# Substitutions in a minibinder against a YecA family protein

A glutamate lies beside a largely hydrophobic patch on the target, a YecA family protein from Ferrimonas. Its negative charge, set among leucines and valines, presents a binder with two kinds of chemistry side by side. The starting design, a minibinder of 63 residues, laid its first helix across this site.

Target sequence: MKCNTPLLLNKLQAALDKDEIAVLPAEVHGVLTGLVCGGVAVDGKAWLRPFLELVNDGEPMSDNLTAIVRELYVDVVNTLVDPEMRFSPLLADEDDPLSDRLEAFINWTQSFLTGLAMVQPALDSASAEVKELIDDLTQFTQVELEVEENDENEEGFAALVEHTRIAAWECLREFRGLDDDEDEPKTLH

Starting binder sequence: SIRDELEFFADQFRLRIKFRKIERKLIKELEASGGASPEAVERARAMVRRMFREDLEELRRAR

A model of the two together, with the target as the first chain:
Amino acid sequence: MKCNTPLLLNKLQAALDKDEIAVLPAEVHGVLTGLVCGGVAVDGKAWLRPFLELVNDGEPMSDNLTAIVRELYVDVVNTLVDPEMRFSPLLADEDDPLSDRLEAFINWTQSFLTGLAMVQPALDSASAEVKELIDDLTQFTQVELEVEENDENEEGFAALVEHTRIAAWECLREFRGLDDDEDEPKTLH
Amino acid sequence: SIRDELEFFADQFRLRIKFRKIERKLIKELEASGGASPEAVERARAMVRRMFREDLEELRRAR
């Protein structure tokens, strides 16, 4: 997990704006996570074409933005396969209002599902457990944005994020061939 | 099906990108005309959000 989320959010947003690419940092991170969990080859290259199709009509990014997104892609891969599962969605500044953080979460989740669908042709053949998690994520995208700022809703938000972390990890295991009988880390392609 | 639901998310994603481009163009036009007060910018953003919601609702009815 990156320790300096506000700086990363600002850096990525500025680079996206400079390239005139109309997506948010949470959506970039969501798409990348969906591609990886959906089984795109982890060779450092295969993520780029489907990414560009979704975010830039298939047109290239500048070298600067490409480098930033590639670094983010590497972080997604490394944190998802970490035995301690340090992966976390890149959302919004933790100091932002809850409604803004929830909106970022919804955008991230929709983007994750979009990326997953782009690269995983066998979604209908997934296990019942993974299908249920995907259905849960779909329902999370439909929660109402207008929420009171209180401790109960903060705990609810944290629970949504934690459930989504688990769902991403289970999709990764399902679509990349990991299972409970294999305790050793899988070498990524 | 799960595939049908996720294709809907892809369509929504493309629709969001479309309206953000419209919003950016509209705001740049306000800035070029000298009319980009914070209030005018927010009215433009609100107008684009309404247009997006209308198209999103139409997309939902078509599924």

All structures and binding outcomes described here were computed, and none was measured.

The glutamate, target E27, formed salt bridges with binder R16 and R20. Binder F13 rested between it and target V31, L54, V55 and T114, while binder I2, L6 and F9 continued the nonpolar stripe along the helix. Each mutant was made from, and compared with, the working design, meaning the best sequence up to that point.

## L6->I, R16->W and K28->T

Relative to the starting design, these substitutions made the predicted interaction much weaker. No reliable bound structure emerged, and they were discarded. Binder L6 had lain against target L113, A117 and L123, while R16 and K28 had paired with target E27 and E20, respectively. Lost charge or altered shape could have been responsible.

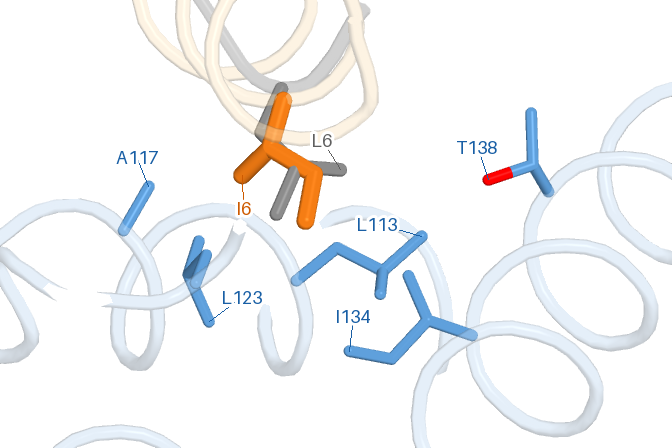
Binder L6->I near target L113, A117, L123, I134 and T138, with the old side chain gray, the new one orange and target residues blue. Here and below, any dashes link polar atoms that lie close in one sampled model; only those that persist from model to model count as bonds in the text.

## L6->S, R20->E, K21->R and R24->E

This mutant lost much of its predicted affinity. It could not be placed with confidence and was dropped. Binder R20 had bridged to target E27 and hydrogen-bonded to the backbone of target A22, so a glutamate there plausibly brought repulsion. Serine at binder position 6 also removed nonpolar surface.

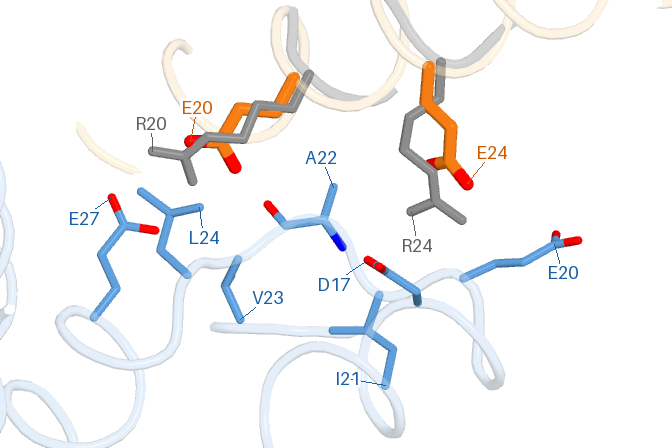
Binder R20->E and R24->E, laid onto the earlier design's pose, near target D17, E20, A22 and E27.

## R3->Q and R14->K

Carrying this pair, the binder was expected to attach more firmly. Binder R3 had only grazed the target, whereas Q3 leaned on target L123 and made a backbone hydrogen bond with target D124. Binder R14 had lacked a steady partner, but K14 formed a salt bridge with target E53 and touched the neighbouring L54. Either change may have helped, and both entered the working design.

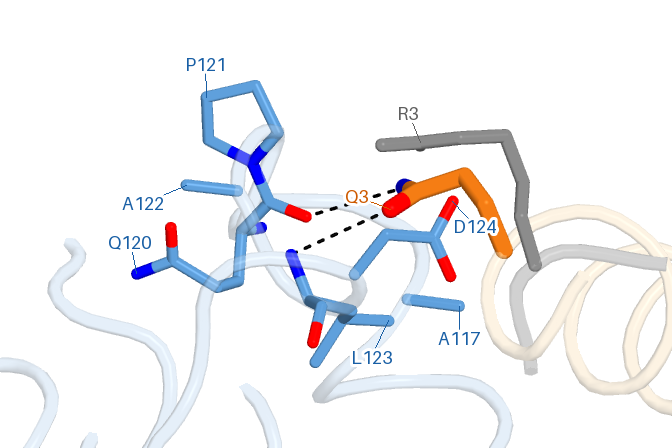
Binder R3->Q near target Q120, P121, L123 and D124.

## F13->A and R24->F

These substitutions amounted to a large downgrade in predicted binding. The mutant had no dependable bound arrangement and was set aside. Alanine removed the ring that had nestled among target V31, L54, V55 and T114, probably leaving a cavity. Phenylalanine, meanwhile, could not supply the salt bridge that binder R24 had made with target D17.

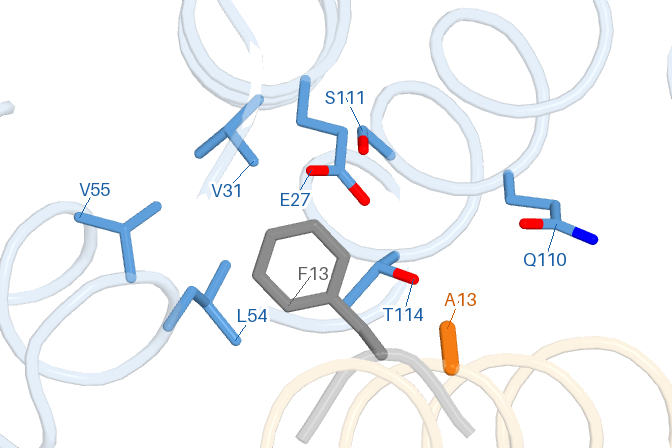
Binder F13->A near target E27, V31, L54, V55 and T114.

## A10->L and R20->L

Predicted binding went down sharply with this pair. No trustworthy complex was obtained, and the working design stood. Binder A10 had merely brushed target T114, whereas R20 had made polar bonds to target E27 and A22 that a leucine side chain cannot form. Their loss was a plausible cause, although this mutant alone could not exclude crowding at position 10.

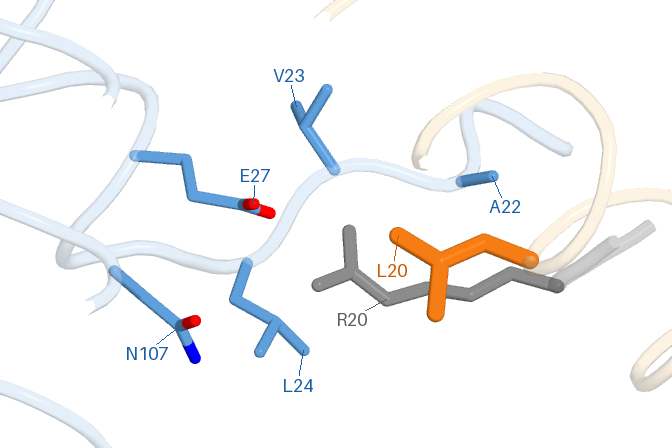
Binder R20->L near target A22, V23, L24 and E27.

## F9->L, I17->A, R20->S and K21->L

Relative to the working design, this set made the modelled interaction far weaker, and it was rejected. Binder L9 kept target L113 and T138 but lost target Q110, T114 and T141. Binder A17 scarcely reached the surface where isoleucine had met target V23 and V55. Binder S20 retained the hydrogen bond to target A22 without the bridge to target E27, and L21 touched target A22 as lysine had. Smaller side chains seemed to have thinned the interface in several places.

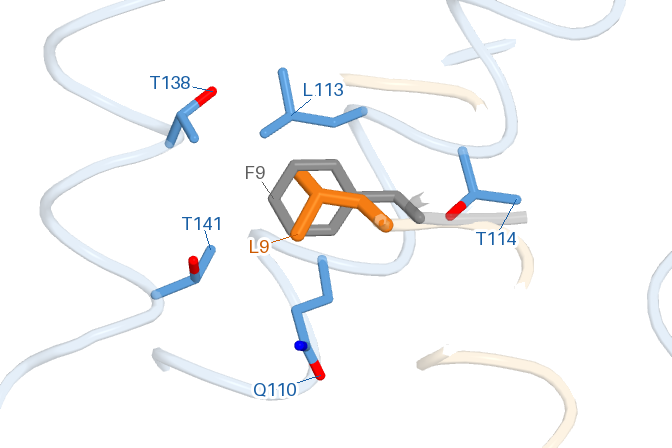
Binder F9->L near target Q110, L113, T114, T138 and T141.

## F13->W, R16->H and R20->Y

The mutant suffered a large loss of computed affinity. Its placement was uncertain, and it was not kept. Both binder arginines that had paired with target E27 were gone, and tryptophan may have been too bulky for the space between target V31, L54 and T114.

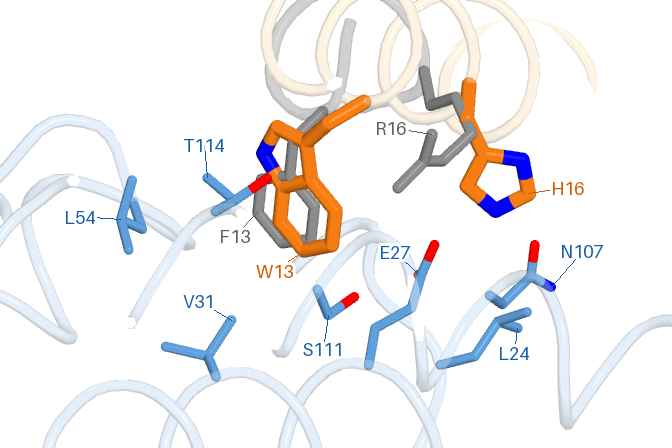
Binder F13->W and R16->H near target E27, V31, L54, S111 and T114.

## A10->L and G35->E

With these substitutions, the binder was predicted to hold on more firmly, and both were carried forward. Where alanine had hardly reached target T114, binder L10 settled against target T114, A117 and M118. Binder K14 also gained a salt bridge with target D57, although F13 lost touch with target E27.

Binder position 35, in a loop, made no steady contact before or after, so added hydrophobic burial at position 10 was the likelier explanation. In hindsight, the result also pointed to R20->L as the liability in the earlier mutant containing A10->L.

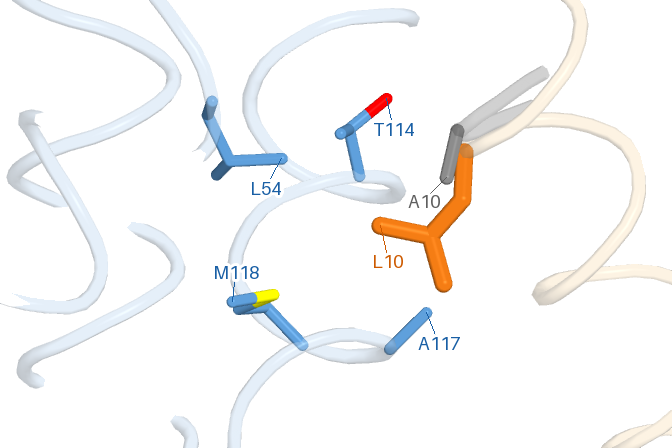
Binder A10->L near target L54, T114, A117 and M118.

## E7->L, I17->V and R24->M

This set counted as an upgrade to predicted binding and joined the working design. Binder M24 gave up arginine's salt bridge with target D17 and lay along target E20 and A22. Binder L7 only skimmed target A117, as glutamate had, and V17 met target V23 more lightly than isoleucine. Elsewhere, binder K14 switched its salt bridge from target D57 to E53, and binder K21 gained a hydrogen bond to target N56. These mixed exchanges did not clearly explain the gain.

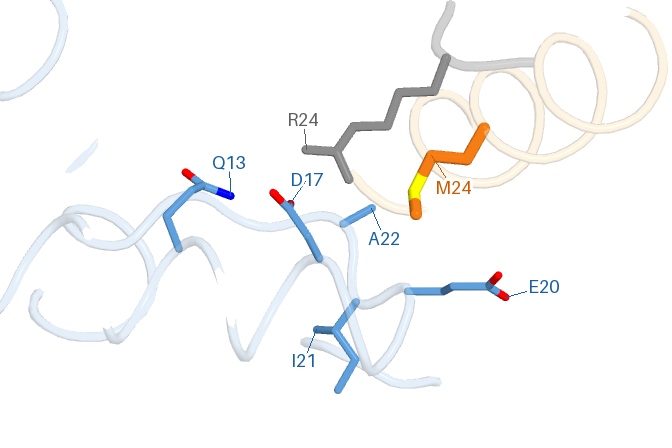
Binder R24->M near target D17, E20, I21 and A22.

## F9->I, Q12->V, R16->Q and R53->E

Computed binding went up, and all four substitutions were retained. Binder I9 kept only target L113 among the ring's former partners, and Q16 hydrogen-bonded to target Q110 in place of arginine's bridge to target E27. Binder V12 just reached target Q110, and E53, on the binder's second helix, made no steady contact. Although binder K14 gained contact with target L54, the contacts left the improvement unexplained. They did suggest that neither F9 nor R16 was indispensable to the binder.

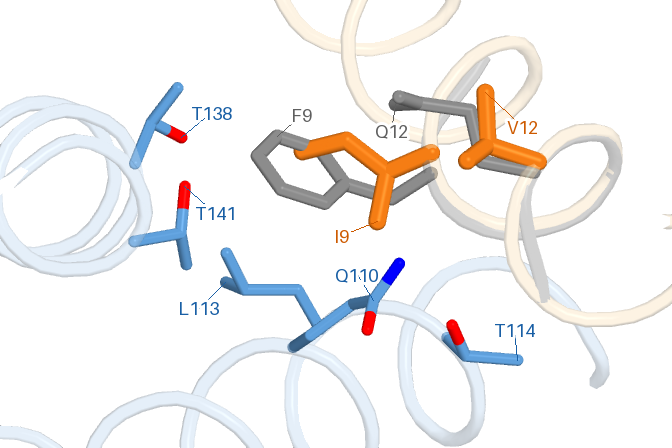
Binder F9->I and Q12->V near target Q110, L113, T114, T138 and T141.

## L10->P and R20->N

Compared with the working design, this pair weakened the predicted interaction and was dropped. Binder L10 had by now come to touch target L54, which proline did not reach. Proline also lacks the amide hydrogen that a helix normally uses, so it may have disturbed the backbone. Binder N20 preserved the contacts with target A22 but could not form the salt bridge with target E27.

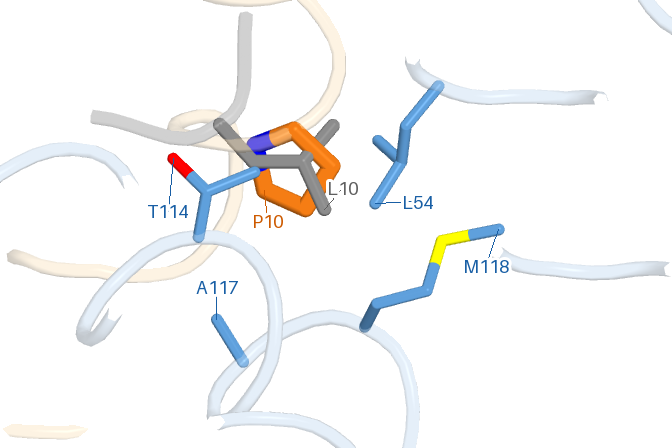
Binder L10->P near target L54, T114, A117 and M118.

## I2->E and F13->I

This mutant lost a great deal of predicted affinity. It yielded no credible bound structure and was discarded. Glutamate put a charge where binder I2 had rested against target L123, K131 and I134, while isoleucine at position 13 probably could not fill the space of the flat ring. Either change might have sufficed.

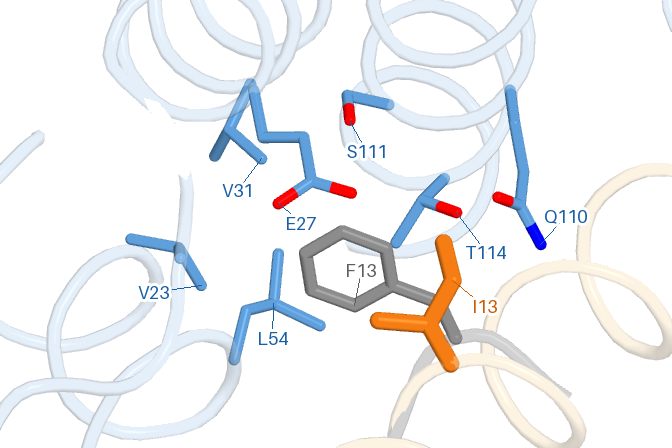
Binder F13->I, laid onto the earlier design's pose, near target E27, V31, L54, S111 and T114.

## I2->V and V17->F

Bearing these substitutions, the binder was expected to attach less firmly, so neither was adopted. The shorter binder V2 kept target D124, K131 and I134 but lost target L123. Binder F17 pressed against target A22, V23 and V55, yet binder L10 and K14 both came away from target L54. The ring may have gained its contacts by shifting the helix.

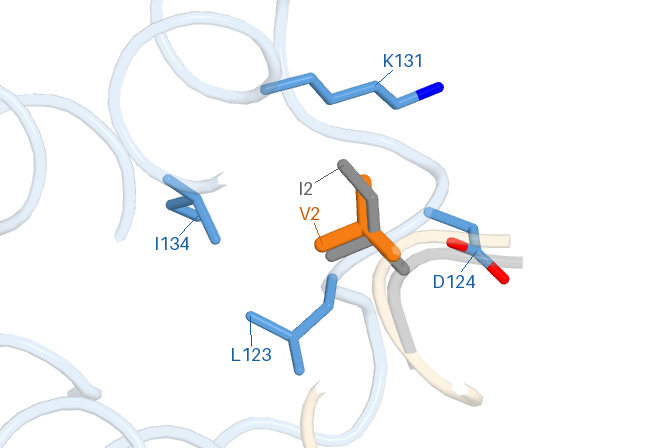
Binder I2->V near target L123, D124, K131 and I134.

## I2->V, L10->I, R20->D and M24->I

The combination was a downgrade to modelled binding and was not kept. Binder V2 lost target L123, I10 lost target L54, and I24 lost target E20. Binder D20 made neither the salt bridge with target E27 nor the hydrogen bond to target A22. The charge reversal was an obvious suspect, but even the conservative substitutions had each shed a partner.

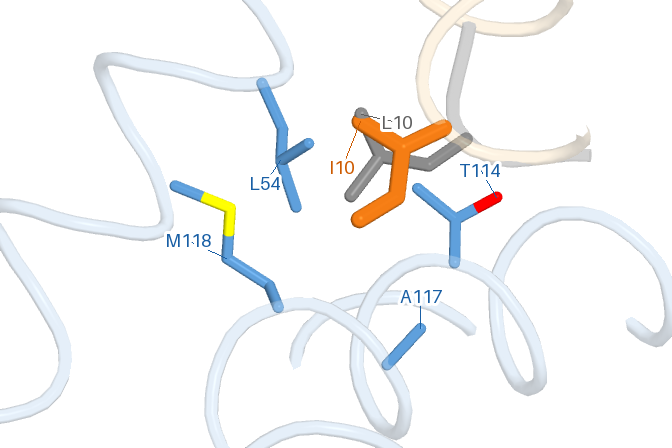
Binder L10->I near target L54, T114, A117 and M118.

## L7->Q and V17->F

Predicted binding went down, leaving the working design unchanged. Binder Q7 gave up only a glancing contact with target A117. Binder F17 again met target A22, V23 and V55, and L10 again lost target L54, while K14 lost its bridge to target E53. The recurring pattern supported the idea that bulk at position 17 unsettled neighbouring contacts, though V17->F was never tested alone.

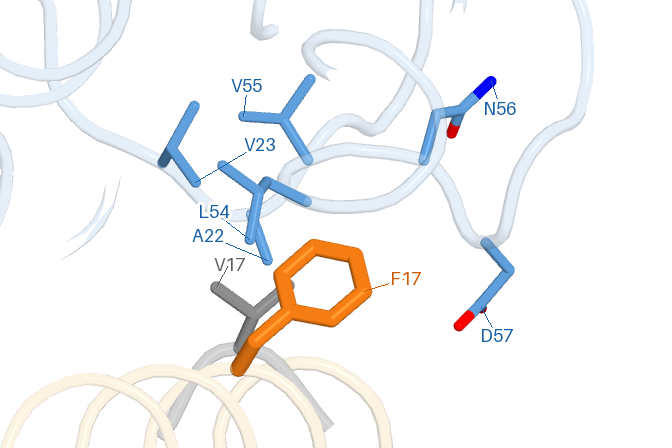
Binder V17->F near target A22, V23, L54 and V55.

## I2->W, Q3->L and I9->N

Against the working design, these substitutions made the computed interaction weaker, and they were rejected. Binder W2 and L3 still touched target L123, but the hydrogen bonds from binder positions 1 to 3 to target D124 disappeared. Polar binder N9 lost target L113, and binder L6 withdrew from target L116 and L123. The start of the helix appeared less well seated.

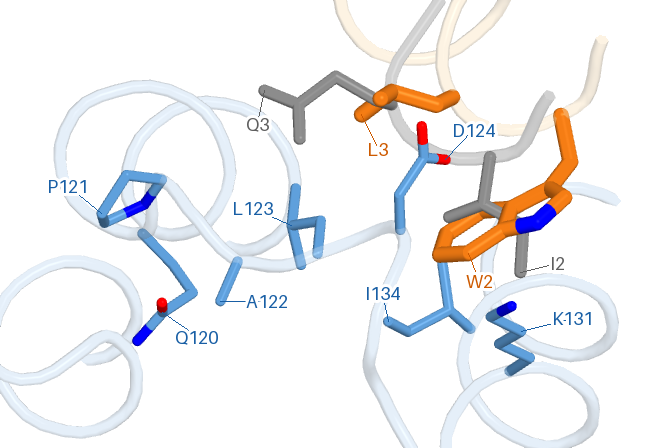
Binder I2->W and Q3->L near target L123, D124, K131 and I134.

## Q3->W and V17->R

The mutant's predicted affinity fell steeply, and it was set aside. Binder W3 lay against target P121 and L123 and hydrogen-bonded to target D124. Binder R17 bonded to the backbone of target V55 and formed a salt bridge with target D57. However, binder S1 and I2 lost their hydrogen bonds to target D124, and L6 lost target L116. The large side chains may have displaced the helix, but the contacts did not account for so great a fall.

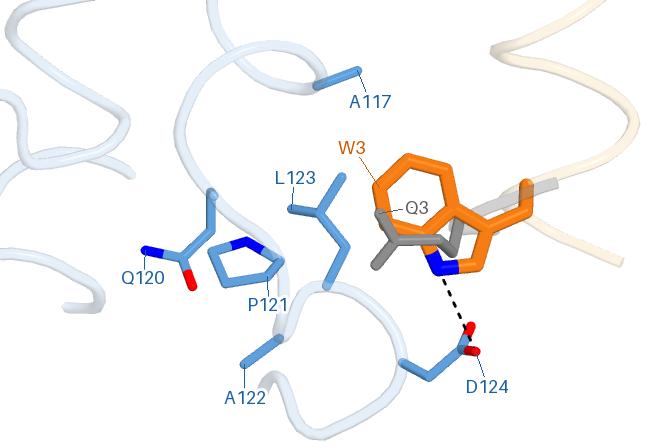
Binder Q3->W near target Q120, P121, L123 and D124.

## D4->A, L10->M and E54->A

Carrying this set, the binder was predicted to attach about as firmly as before, so the working design stayed. Binder M10 reproduced leucine's contacts with target L54, T114, A117 and M118, as befitted a flexible nonpolar side chain of similar size. Binder positions 4 and 54 had no steady target contact in either form.

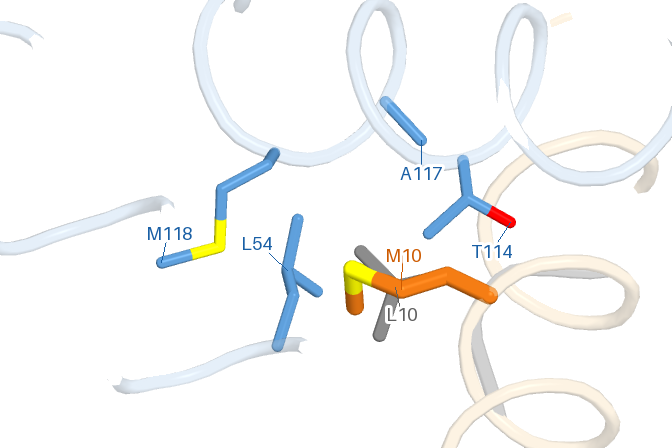
Binder L10->M near target L54, T114, A117 and M118.

## The accumulated substitutions

The best design overall combined R3->Q, E7->L, F9->I, A10->L, Q12->V, R14->K, R16->Q, I17->V, R24->M, G35->E and R53->E. Its predicted binding was far better than that of the starting design, and its interface was modelled with confidence.

Final binder sequence: SIQDELLFILDVFKLQVKFRKIEMKLIKELEASGEASPEAVERARAMVRRMFEEDLEELRRAR

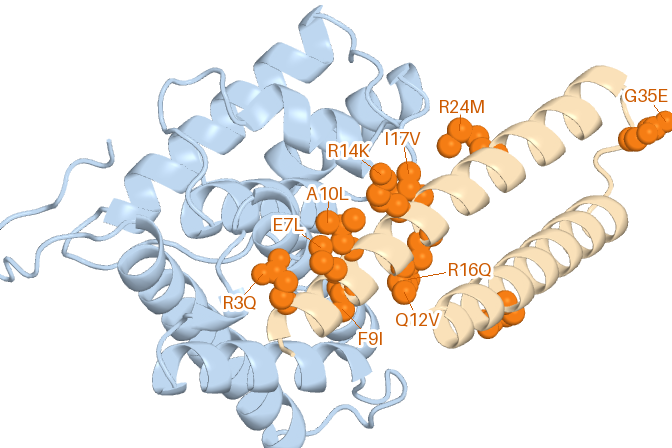
The whole final complex, with the target pale blue, the binder pale orange and side chains that differ from the start as orange spheres.

## What the target wanted from a binder

Because substitutions always came in groups, preferences at single positions remained inferences. The predictions favored a helix with a hydrophobic face built from I2, L6, I9, L10 and F13. Binder I2 and L6 covered target L123 and I134, and isoleucine sufficed at position 9 beside target L113. Position 10 suited leucine or methionine, which spanned target L54, T114, A117 and M118. Position 13 suited phenylalanine, since mutants with alanine, isoleucine or tryptophan there all fared far worse.

Around that face, the predictions favored polar anchors. The clearest was binder R20, which joined target E27 to the backbone of target A22, and every mutant replacing it did worse. Binder S1, I2 and Q3 hydrogen-bonded to target D124, Q16 to target Q110, and K21 to target N56. Binder K14 and K28 paired with target E53 and E20, with binder M24 lying beside the latter.

The predictions disfavored removing the positive charge at binder position 20, introducing polar residues or proline into the hydrophobic face, and placing very bulky side chains at positions 2, 3 or 17, where their contacts repeatedly came with losses elsewhere along the helix.